Designing a nanobody against an ASPIC/UnbV domain

An arginine, flanked in sequence by a leucine and a lysine, stands out on a strand of the ASPIC/UnbV domain-containing protein from an Acidobacteriota bacterium. The site around it mixes charged side chains, hydrophobic ones and exposed backbone. All structures and binding outcomes here are computed, and none is measured.

Target sequence: MNGPAYLLRNDGGNADHWMEIKTVGRESNRDGIGARVEVRTGAERQIDEVRSGGSYLSQNDLRLHFGLGSHVMVDEVTLRWPSGRVDRLRKVPANRLIIVEEGKGLVRAQP

Starting nanobody: QVQLVESGGGLVQPGRSLRLSCAASGYILRFNDLAWYRQAPGKQRELVASIFVFGVTDYADSVKGRFTISRDNGKNTVYLQMNSLKPEDTAVYYCNVEDSDYWGQGTQVTVSS

Modelled complex:
């Protein structure tokens, strides 16, 4: 069903954009638990923190999820690591997972 | 150990071109936003050009249309192509991994008649 996929979408709704961020610590713990991540789109800021749920089986996905509404690009991603280090990336396109390693930067992106 | 090494500076006449290179060792440049800065004698260091991880570029007004930042991820190198050079471009040029303490030692560019 190559051509008619458009018939299955909601033509009257807005597409919501997103970004997921996974942290990899170096000086901090390996998963980056406790890292605070801020995503800025225009005048809007969203902040979330990487948290452990206390069980490996229940907390294998430590990715942060940010809804971006109509924004197709994140202007700035700021990561404040438990070590006190701050890493930043700018002009990051929406709708992808980015993996950021403390002190290295964007080590991987998945559309 | 991270090292950034700038090269390609020199003495040139106004209107000529130079291409600066910054090669990194111990660090993978493609993972971060990169910039060129310059510092003229007696002046504060100023941002010249940025290239962001996904390829967007930005330039200081004084160099727009004359300078082009680019990167070659296969060579772990960032470049600054400087065309239509003016005496006001005379400075030491530094590459930098943005928001880091990683700086090169700089390369001198002198533009004089």
């Amino acid at each position: 069903m190559n051509g008619p996929a458009y018939l299955l979408r909601n033509d009257g709704g807005n597409a919501d954009h997103w970004m997921e961020i996974k942290t990899v610590g170096r000086e901090s713990n390996r998963d980056g638990i406790g890292a605070r991540v801020e995503v800025r789109t225009g005048a809007e800021r969203q902040i979330d923190e990487v948290r452990s749920g206390g069980s490996y089986l229940s907390q294998n996905d430590l990715r942060l999820h940010f809804g971006l509404g109509s924004h197709v690009m994140v202007d700035e991603v700021t990561l404040r690591w438990p070590s006190g280090r701050v890493d930043r990336l700018r002009k990051v396109p929406a709708n992808r997972l980015i993996i950021v390693e403390e002190g290295k930067g964007l080590v991987r992106a998945q559309p | 150990q991270v090292q950034l090494v700038e090269s390609g500076g020199g003495l040139v006449q106004p209107g000529r071109s130079l291409r600066l290179s910054c090669a990194a060792s111990g660090y993978i440049l493609r993972f971060n936003d990169l910039a060129w800065y310059r510092q003229a004698p007696g002046k504060q260091r100023e941002l010249v050009a940025s290239i962001f991880v996904f390829g967007v570029t930005d330039y200081a007004d004084s160099v727009k249309g004359r300078f082009t930042i680019s990167r070659d991820n296969g060579k772990n190198t960032v470049y600054l192509q400087m065309n239509s050079l003016k005496p006001e471009d005379t400075a030491v040029y530094y590459c930098n991994v943005e928001d880091s303490d990683y700086w090169g030692q700089g390369t001198q560019v002198t533009v004089s008649s």

Numbering runs sequentially along each chain, not by an antibody scheme. At the start, the binder's CDR1 loop lies along target residues Lys104 to Val107 and reaches that arginine, Arg90. CDR2 covers target Lys91 and a hydrophobic patch around Pro93, while CDR3 meets target Arg88 and Arg90. Every swap is in the binder, and each candidate is compared with the template, the best design so far.

The first candidate changes Asn32 to Ile, and computed binding goes up. Asparagine's hydrogen bond to the target Lys104 backbone is lost, and isoleucine only grazes Lys104 and Gly105. Binder Glu98 takes over from Asp33 in a salt bridge with target Arg90, but the contacts offer no clear reason for the gain. This becomes the template.

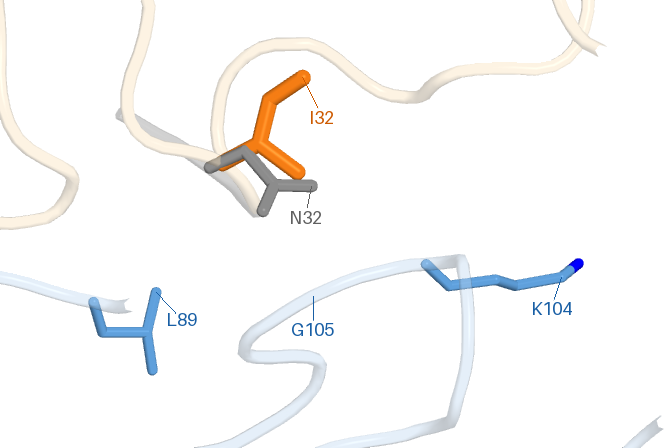
Asn32 to Ile near target Lys104 and Gly105, with the old side chain gray, the new one orange and target residues blue. These views use one predicted model apiece and draw its polar contacts as dashes; a bond that most other predictions lack is treated as absent in the text.

Swapping Ile32 to Arg and Phe52 to Tyr is predicted to improve binding. Arginine forms a salt bridge with target Asp87 and a hydrogen bond to the Gly103 backbone, while tyrosine rests on target Arg90 and Lys91 as phenylalanine does. Binder Tyr27 also gains a hydrogen bond to the target Lys104 backbone. The new charge pair is a plausible cause, though neither swap is isolated here. Both are carried forward.

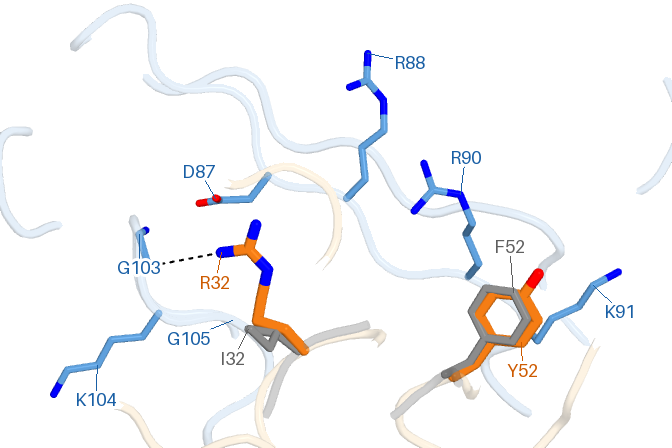
Ile32 to Arg and Phe52 to Tyr, with target Asp87, Arg90, Lys91 and Gly103.

With Arg32 to Asn and Glu98 to Trp, computed binding goes down sharply. Asparagine bonds to the target Lys104 backbone, but the Asp87 salt bridge disappears, as does binder Tyr27's hydrogen bond. Tryptophan lies against target Arg90, which glutamate hardly reaches, apparently without making up for these losses.

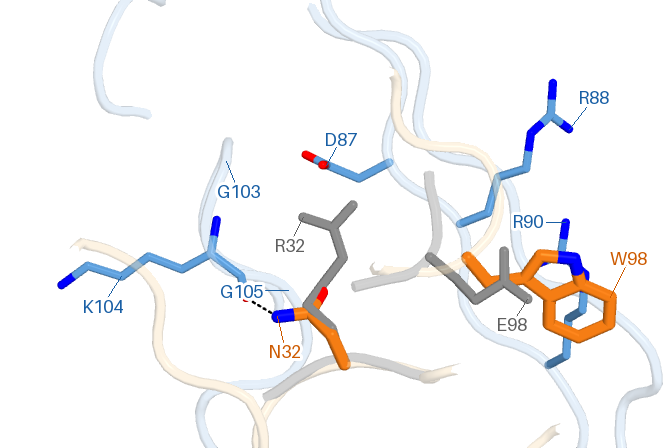
Arg32 to Asn and Glu98 to Trp, with target Asp87, Arg90 and Lys104.

Val56 to Ile leaves predicted binding about the same. Either side chain leans on target Lys91, so the extra carbon seems to add little. Binder Arg32 loses its bond to target Gly103, and the template stays as it is.

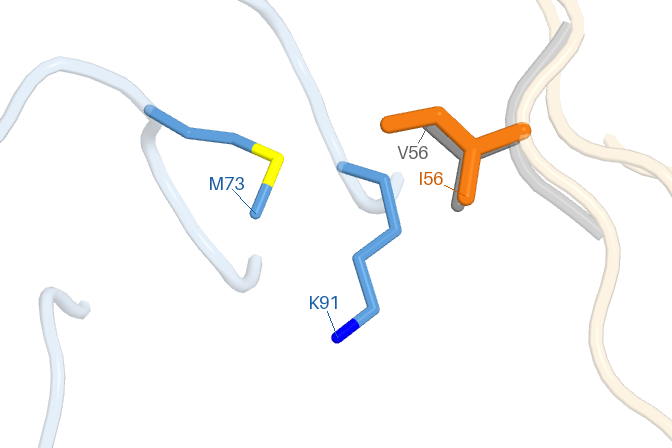
Val56 to Ile beside target Met73 and Lys91.

The candidate with Phe31 to Leu and Tyr52 to His is far less likely to bind, by the model. In the template, Phe31 spreads over target Lys104 to Val107, and Tyr52 covers target Arg90 and Lys91. Smaller side chains may weaken both patches, but the variant cannot be placed reliably, so its contacts are unknown.

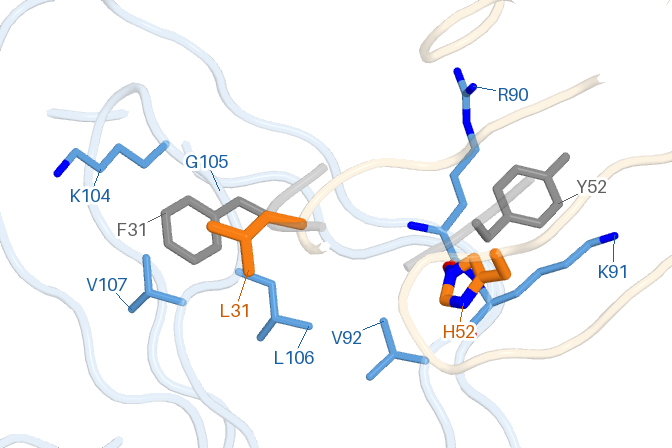
Phe31 to Leu and Tyr52 to His, with target Arg90, Lys91 and Lys104 to Val107.

Changing Tyr52 to Phe and Phe54 to Leu is computed to be unfavorable. Position 52 keeps its packing partners. At position 54, leucine still touches target Pro93, Leu106 and Ala109 but misses Val92 and Arg96, which suggests it fills this broad patch less well than a ring. Binder Tyr27 and Arg32 also lose hydrogen bonds to the target backbone.

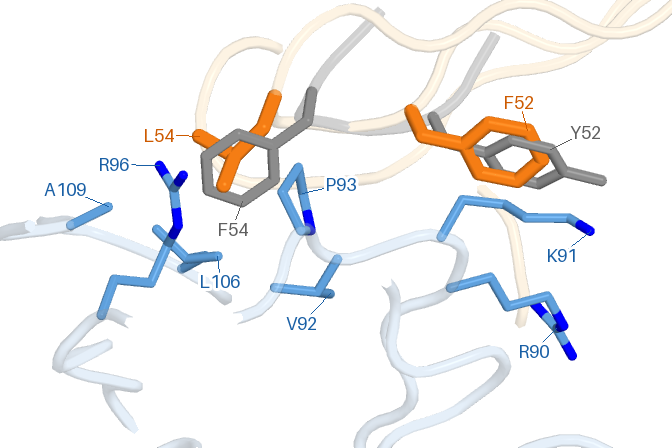
Tyr52 to Phe and Phe54 to Leu, with target Arg90 to Pro93, Arg96 and Leu106.

Together, Phe31 to Met, Tyr52 to Asp and Phe54 to Ser are predicted to impair binding severely. No dependable complex emerges. Aspartate might seem to suit target Arg90 and Lys91, but their long hydrocarbon stems also offer packing surface, and removing the aromatic rings probably strips away too much nonpolar contact.

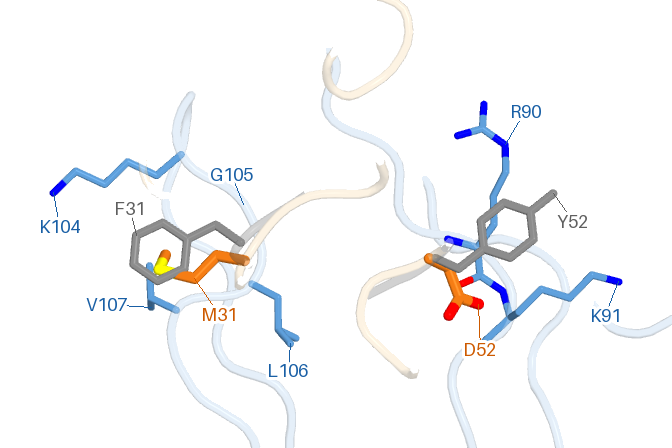
Phe31 to Met and Tyr52 to Asp, laid onto the template's pose near target Arg90, Lys91 and Lys104 to Val107.

Asp33 to Glu underperforms in silico. Glutamate keeps the salt bridge and backbone hydrogen bond with target Arg90 and even adds packing there. However, binder Phe31 slips off target Lys104 and Gly105, and binder Tyr27 loses its hydrogen bond, although Arg32 gains one to target Leu106. The longer acid seems to push CDR1 out of place.

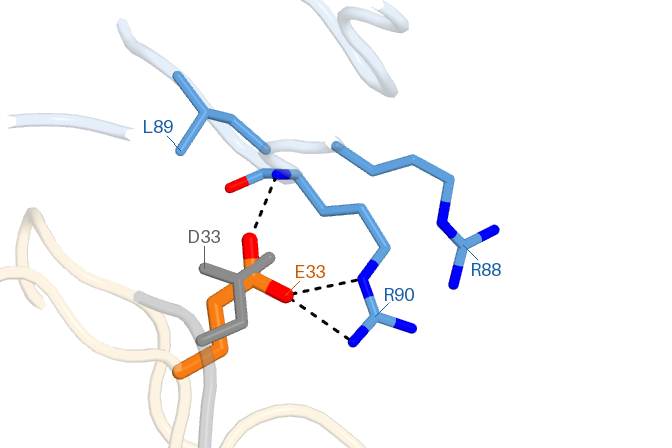
Asp33 to Glu beside target Arg88, Leu89 and Arg90.

Next come Phe31 to Glu, Phe54 to Val and Asp58 to Tyr, and computed binding drops steeply. The model finds no convincing arrangement for the complex. Binder Asp58 only brushes target Lys91 in the template, so the likelier costs are a charge facing target Leu106 and Val107 and a small side chain at the Pro93 patch.

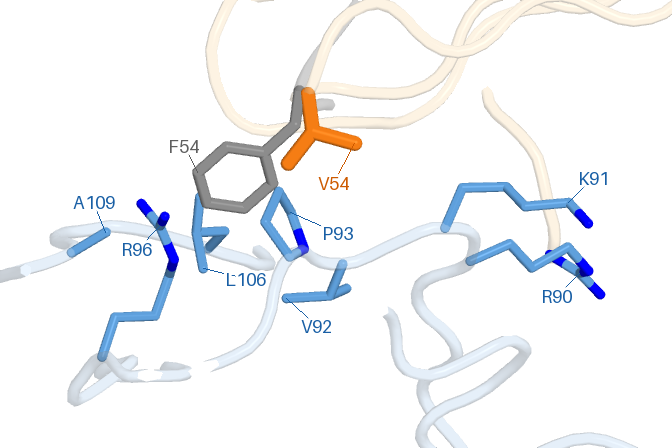
Phe54 to Val, overlaid on the template's pose by target Val92, Pro93, Arg96 and Leu106.

Pairing Arg32 to His with Asp99 to Asn is computed to be strongly unfavorable. Histidine touches target Lys104 and bonds to its backbone but makes no bridge to Asp87. Asparagine gives up aspartate's salt bridges with target Arg88 and Arg90. Binder Glu98 picks up target Arg90, yet the net loss of charge pairing probably dominates.

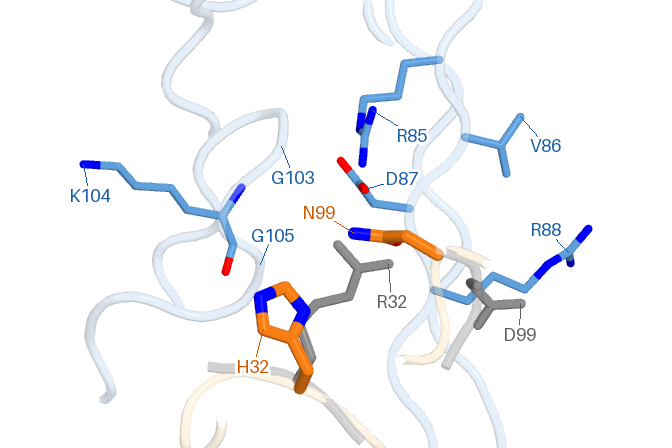
Arg32 to His and Asp99 to Asn, with target Asp87, Arg88 and Lys104.

A candidate carrying Phe31 to Leu and Phe54 to Trp underperforms by a wide margin in silico. Tryptophan may be too bulky for the space phenylalanine occupies among target Val92, Pro93 and Leu106. Without a trustworthy structure, the loss cannot be assigned to either swap.

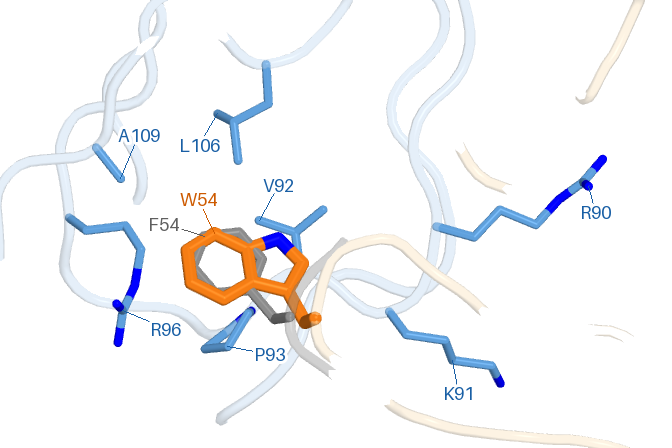
Phe54 to Trp among target Val92, Pro93, Arg96, Leu106 and Ala109.

A candidate carrying Ile28 to Glu, Phe31 to Leu and Ser100 to Thr outperforms the template in silico. Leucine keeps the backbone-to-backbone hydrogen bond with target Leu106 and packs against Lys104 and Val107, though no longer against Gly105 or Leu106. Binder Val56 now also reaches target Met73. Positions 28 and 100 make no lasting contact before or after, so the gain is not clearly explained. All three swaps enter the template. Since Leu31 is tolerated here, its earlier failures may owe more to the accompanying His52 and Trp54.

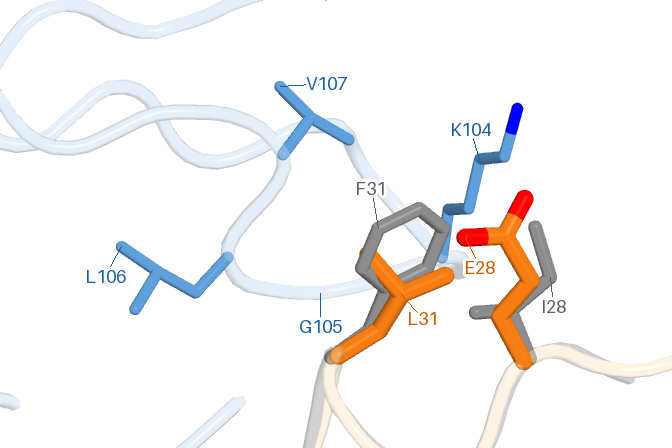
Phe31 to Leu and Ile28 to Glu, with target Lys104 to Val107.

Tyr52 to Pro with Phe54 to Val makes the nanobody much less likely to bind, by the model. Its position on the target becomes uncertain. Both rings that cover the target's Arg90 to Pro93 stretch are gone, and proline may also distort the CDR2 backbone.

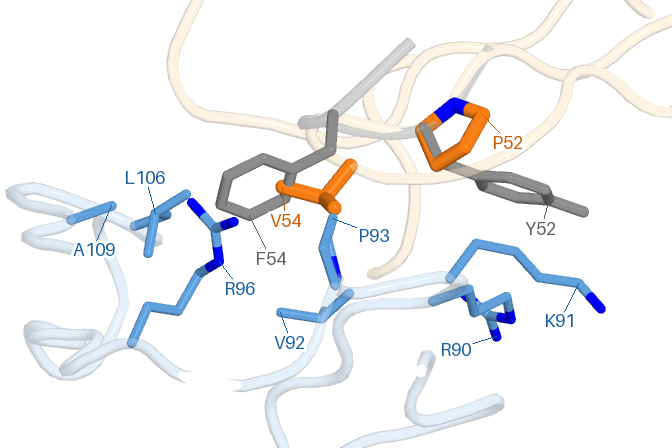
Tyr52 to Pro and Phe54 to Val, placed on the template's pose beside target Arg90 to Pro93.

After Tyr27 to Glu, computed binding falls a long way. The hydrogen bond to the target Lys104 backbone is lost, and glutamate only skims Gly103 and Lys104. Binder Arg32 also loses its salt bridge to target Asp87 and its packing on Gly105, so tyrosine may help hold the arginine in position.

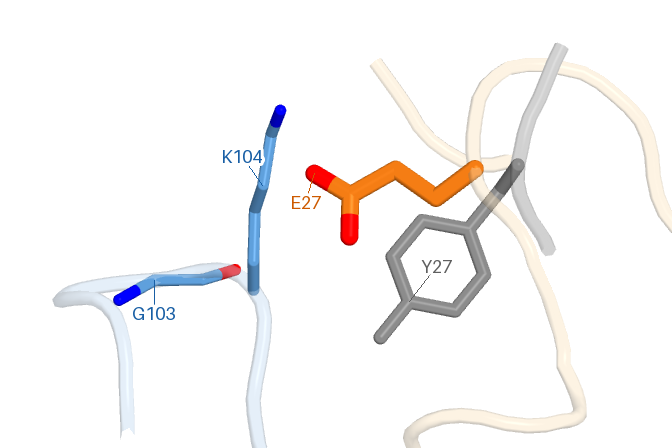
Tyr27 to Glu near target Gly103 and Lys104.

Leu31 to Tyr is computed to be neutral. Tyrosine retains leucine's contacts, including the main-chain bond with target Leu106, and adds packing on Gly105. Extra bulk here seems to bring little, and leucine stays in the template.

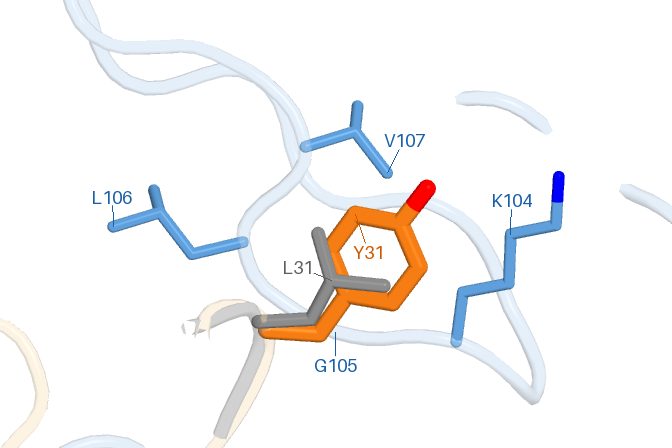
Leu31 to Tyr along target Lys104 to Val107.

With Val56 to Gln, predicted binding is essentially unchanged. Glutamine lies against target Met73 and Lys91 just as valine does, suggesting a position that accepts polar and nonpolar side chains alike. Valine is retained.

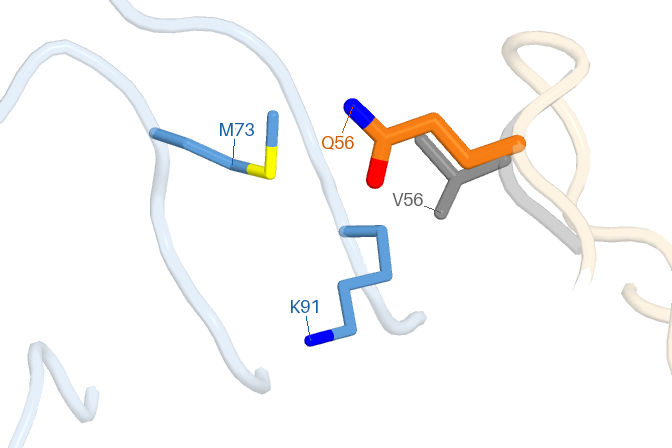
Val56 to Gln next to target Met73 and Lys91.

Swapping Leu31 to Trp and Arg32 to Ser is predicted to impair binding greatly. Tryptophan touches target Leu106 and Val107, but the main-chain hydrogen bond is gone. Serine, far shorter than arginine, loses target Asp87 and finds no stable partner. Binder Tyr27, Val53 and Val56 shed contacts too, which suggests the disturbance spreads into CDR2.

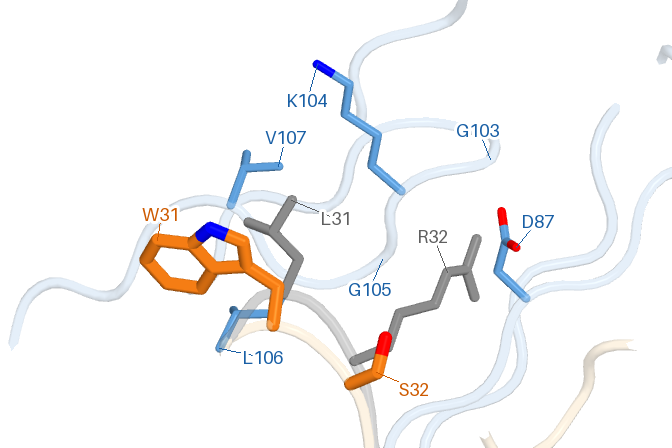
Leu31 to Trp and Arg32 to Ser, with target Asp87 and Gly103 to Val107.

The combination of Leu31 to Phe, Arg32 to Asn and Asp99 to Glu underperforms heavily in silico. Glutamate preserves the salt bridges to target Arg88 and Arg90, so the trouble more likely lies in CDR1. There, phenylalanine contacts only target Val107 and lacks the main-chain bond, asparagine cannot bridge to target Asp87, and binder Tyr27 loses its hydrogen bond.

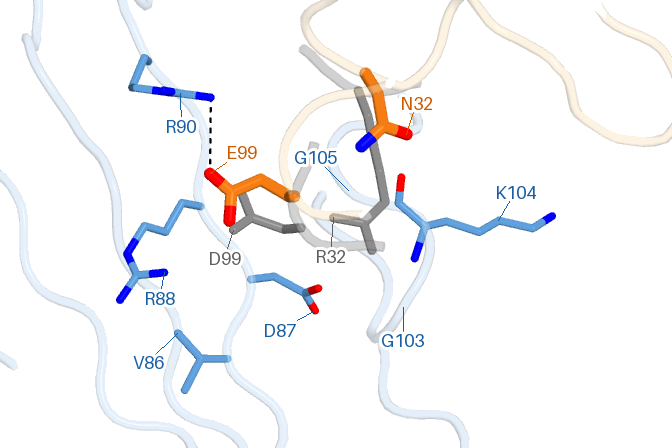
Asp99 to Glu and Arg32 to Asn, with target Asp87, Arg88, Arg90 and Lys104.

Tyr27 to Leu lowers computed binding. Leucine's side chain cannot hydrogen-bond to the target Lys104 backbone and makes no consistent contact. Binder Leu31 gains packing on target Leu106, but binder Arg32 again parts from target Asp87 and Gly105, supporting the idea that tyrosine organizes this loop.

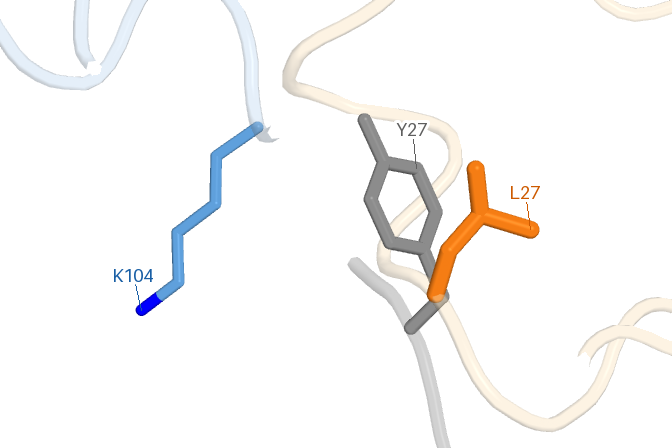
Tyr27 to Leu near target Lys104.

The best design overall carries Ile28 to Glu, Phe31 to Leu, Asn32 to Arg, Phe52 to Tyr and Ser100 to Thr. It is predicted to bind far better than the starting nanobody, and its interface is modelled with confidence.

Final sequence: QVQLVESGGGLVQPGRSLRLSCAASGYELRLRDLAWYRQAPGKQRELVASIYVFGVTDYADSVKGRFTISRDNGKNTVYLQMNSLKPEDTAVYYCNVEDTDYWGQGTQVTVSS

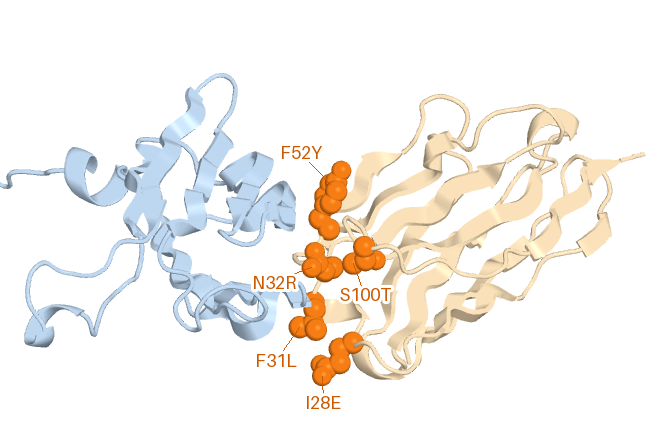
The whole final complex, with the target pale blue, the binder pale orange and side chains that differ from the start as orange spheres.

The predictions favor a binder whose CDR1 holds the target's exposed backbone. Binder Tyr27 and Arg32 bond to the main chain of target Lys104, and the arginine pairs with target Asp87 despite the like charge of target Arg85 nearby. Binder position 31 can be leucine, phenylalanine or tyrosine, apparently provided its backbone stays paired with target Leu106. Acids at binder positions 33 and 99 answer target Arg90 and Arg88, with the shorter aspartate preferred at 33.

In CDR2, the predictions favor a tyrosine or similar ring at 52 against target Arg90 and Lys91, and phenylalanine at 54 on the target's Pro93 patch. Binder Val53, never varied, sits on target Leu89 and Leu106, while position 56 is permissive. The changes to avoid, by the model, are replacing binder Tyr27, lengthening Asp33, removing the charge at 32 or 99, and shrinking or greatly enlarging the CDR2 rings, though the last two lessons rest on combined swaps.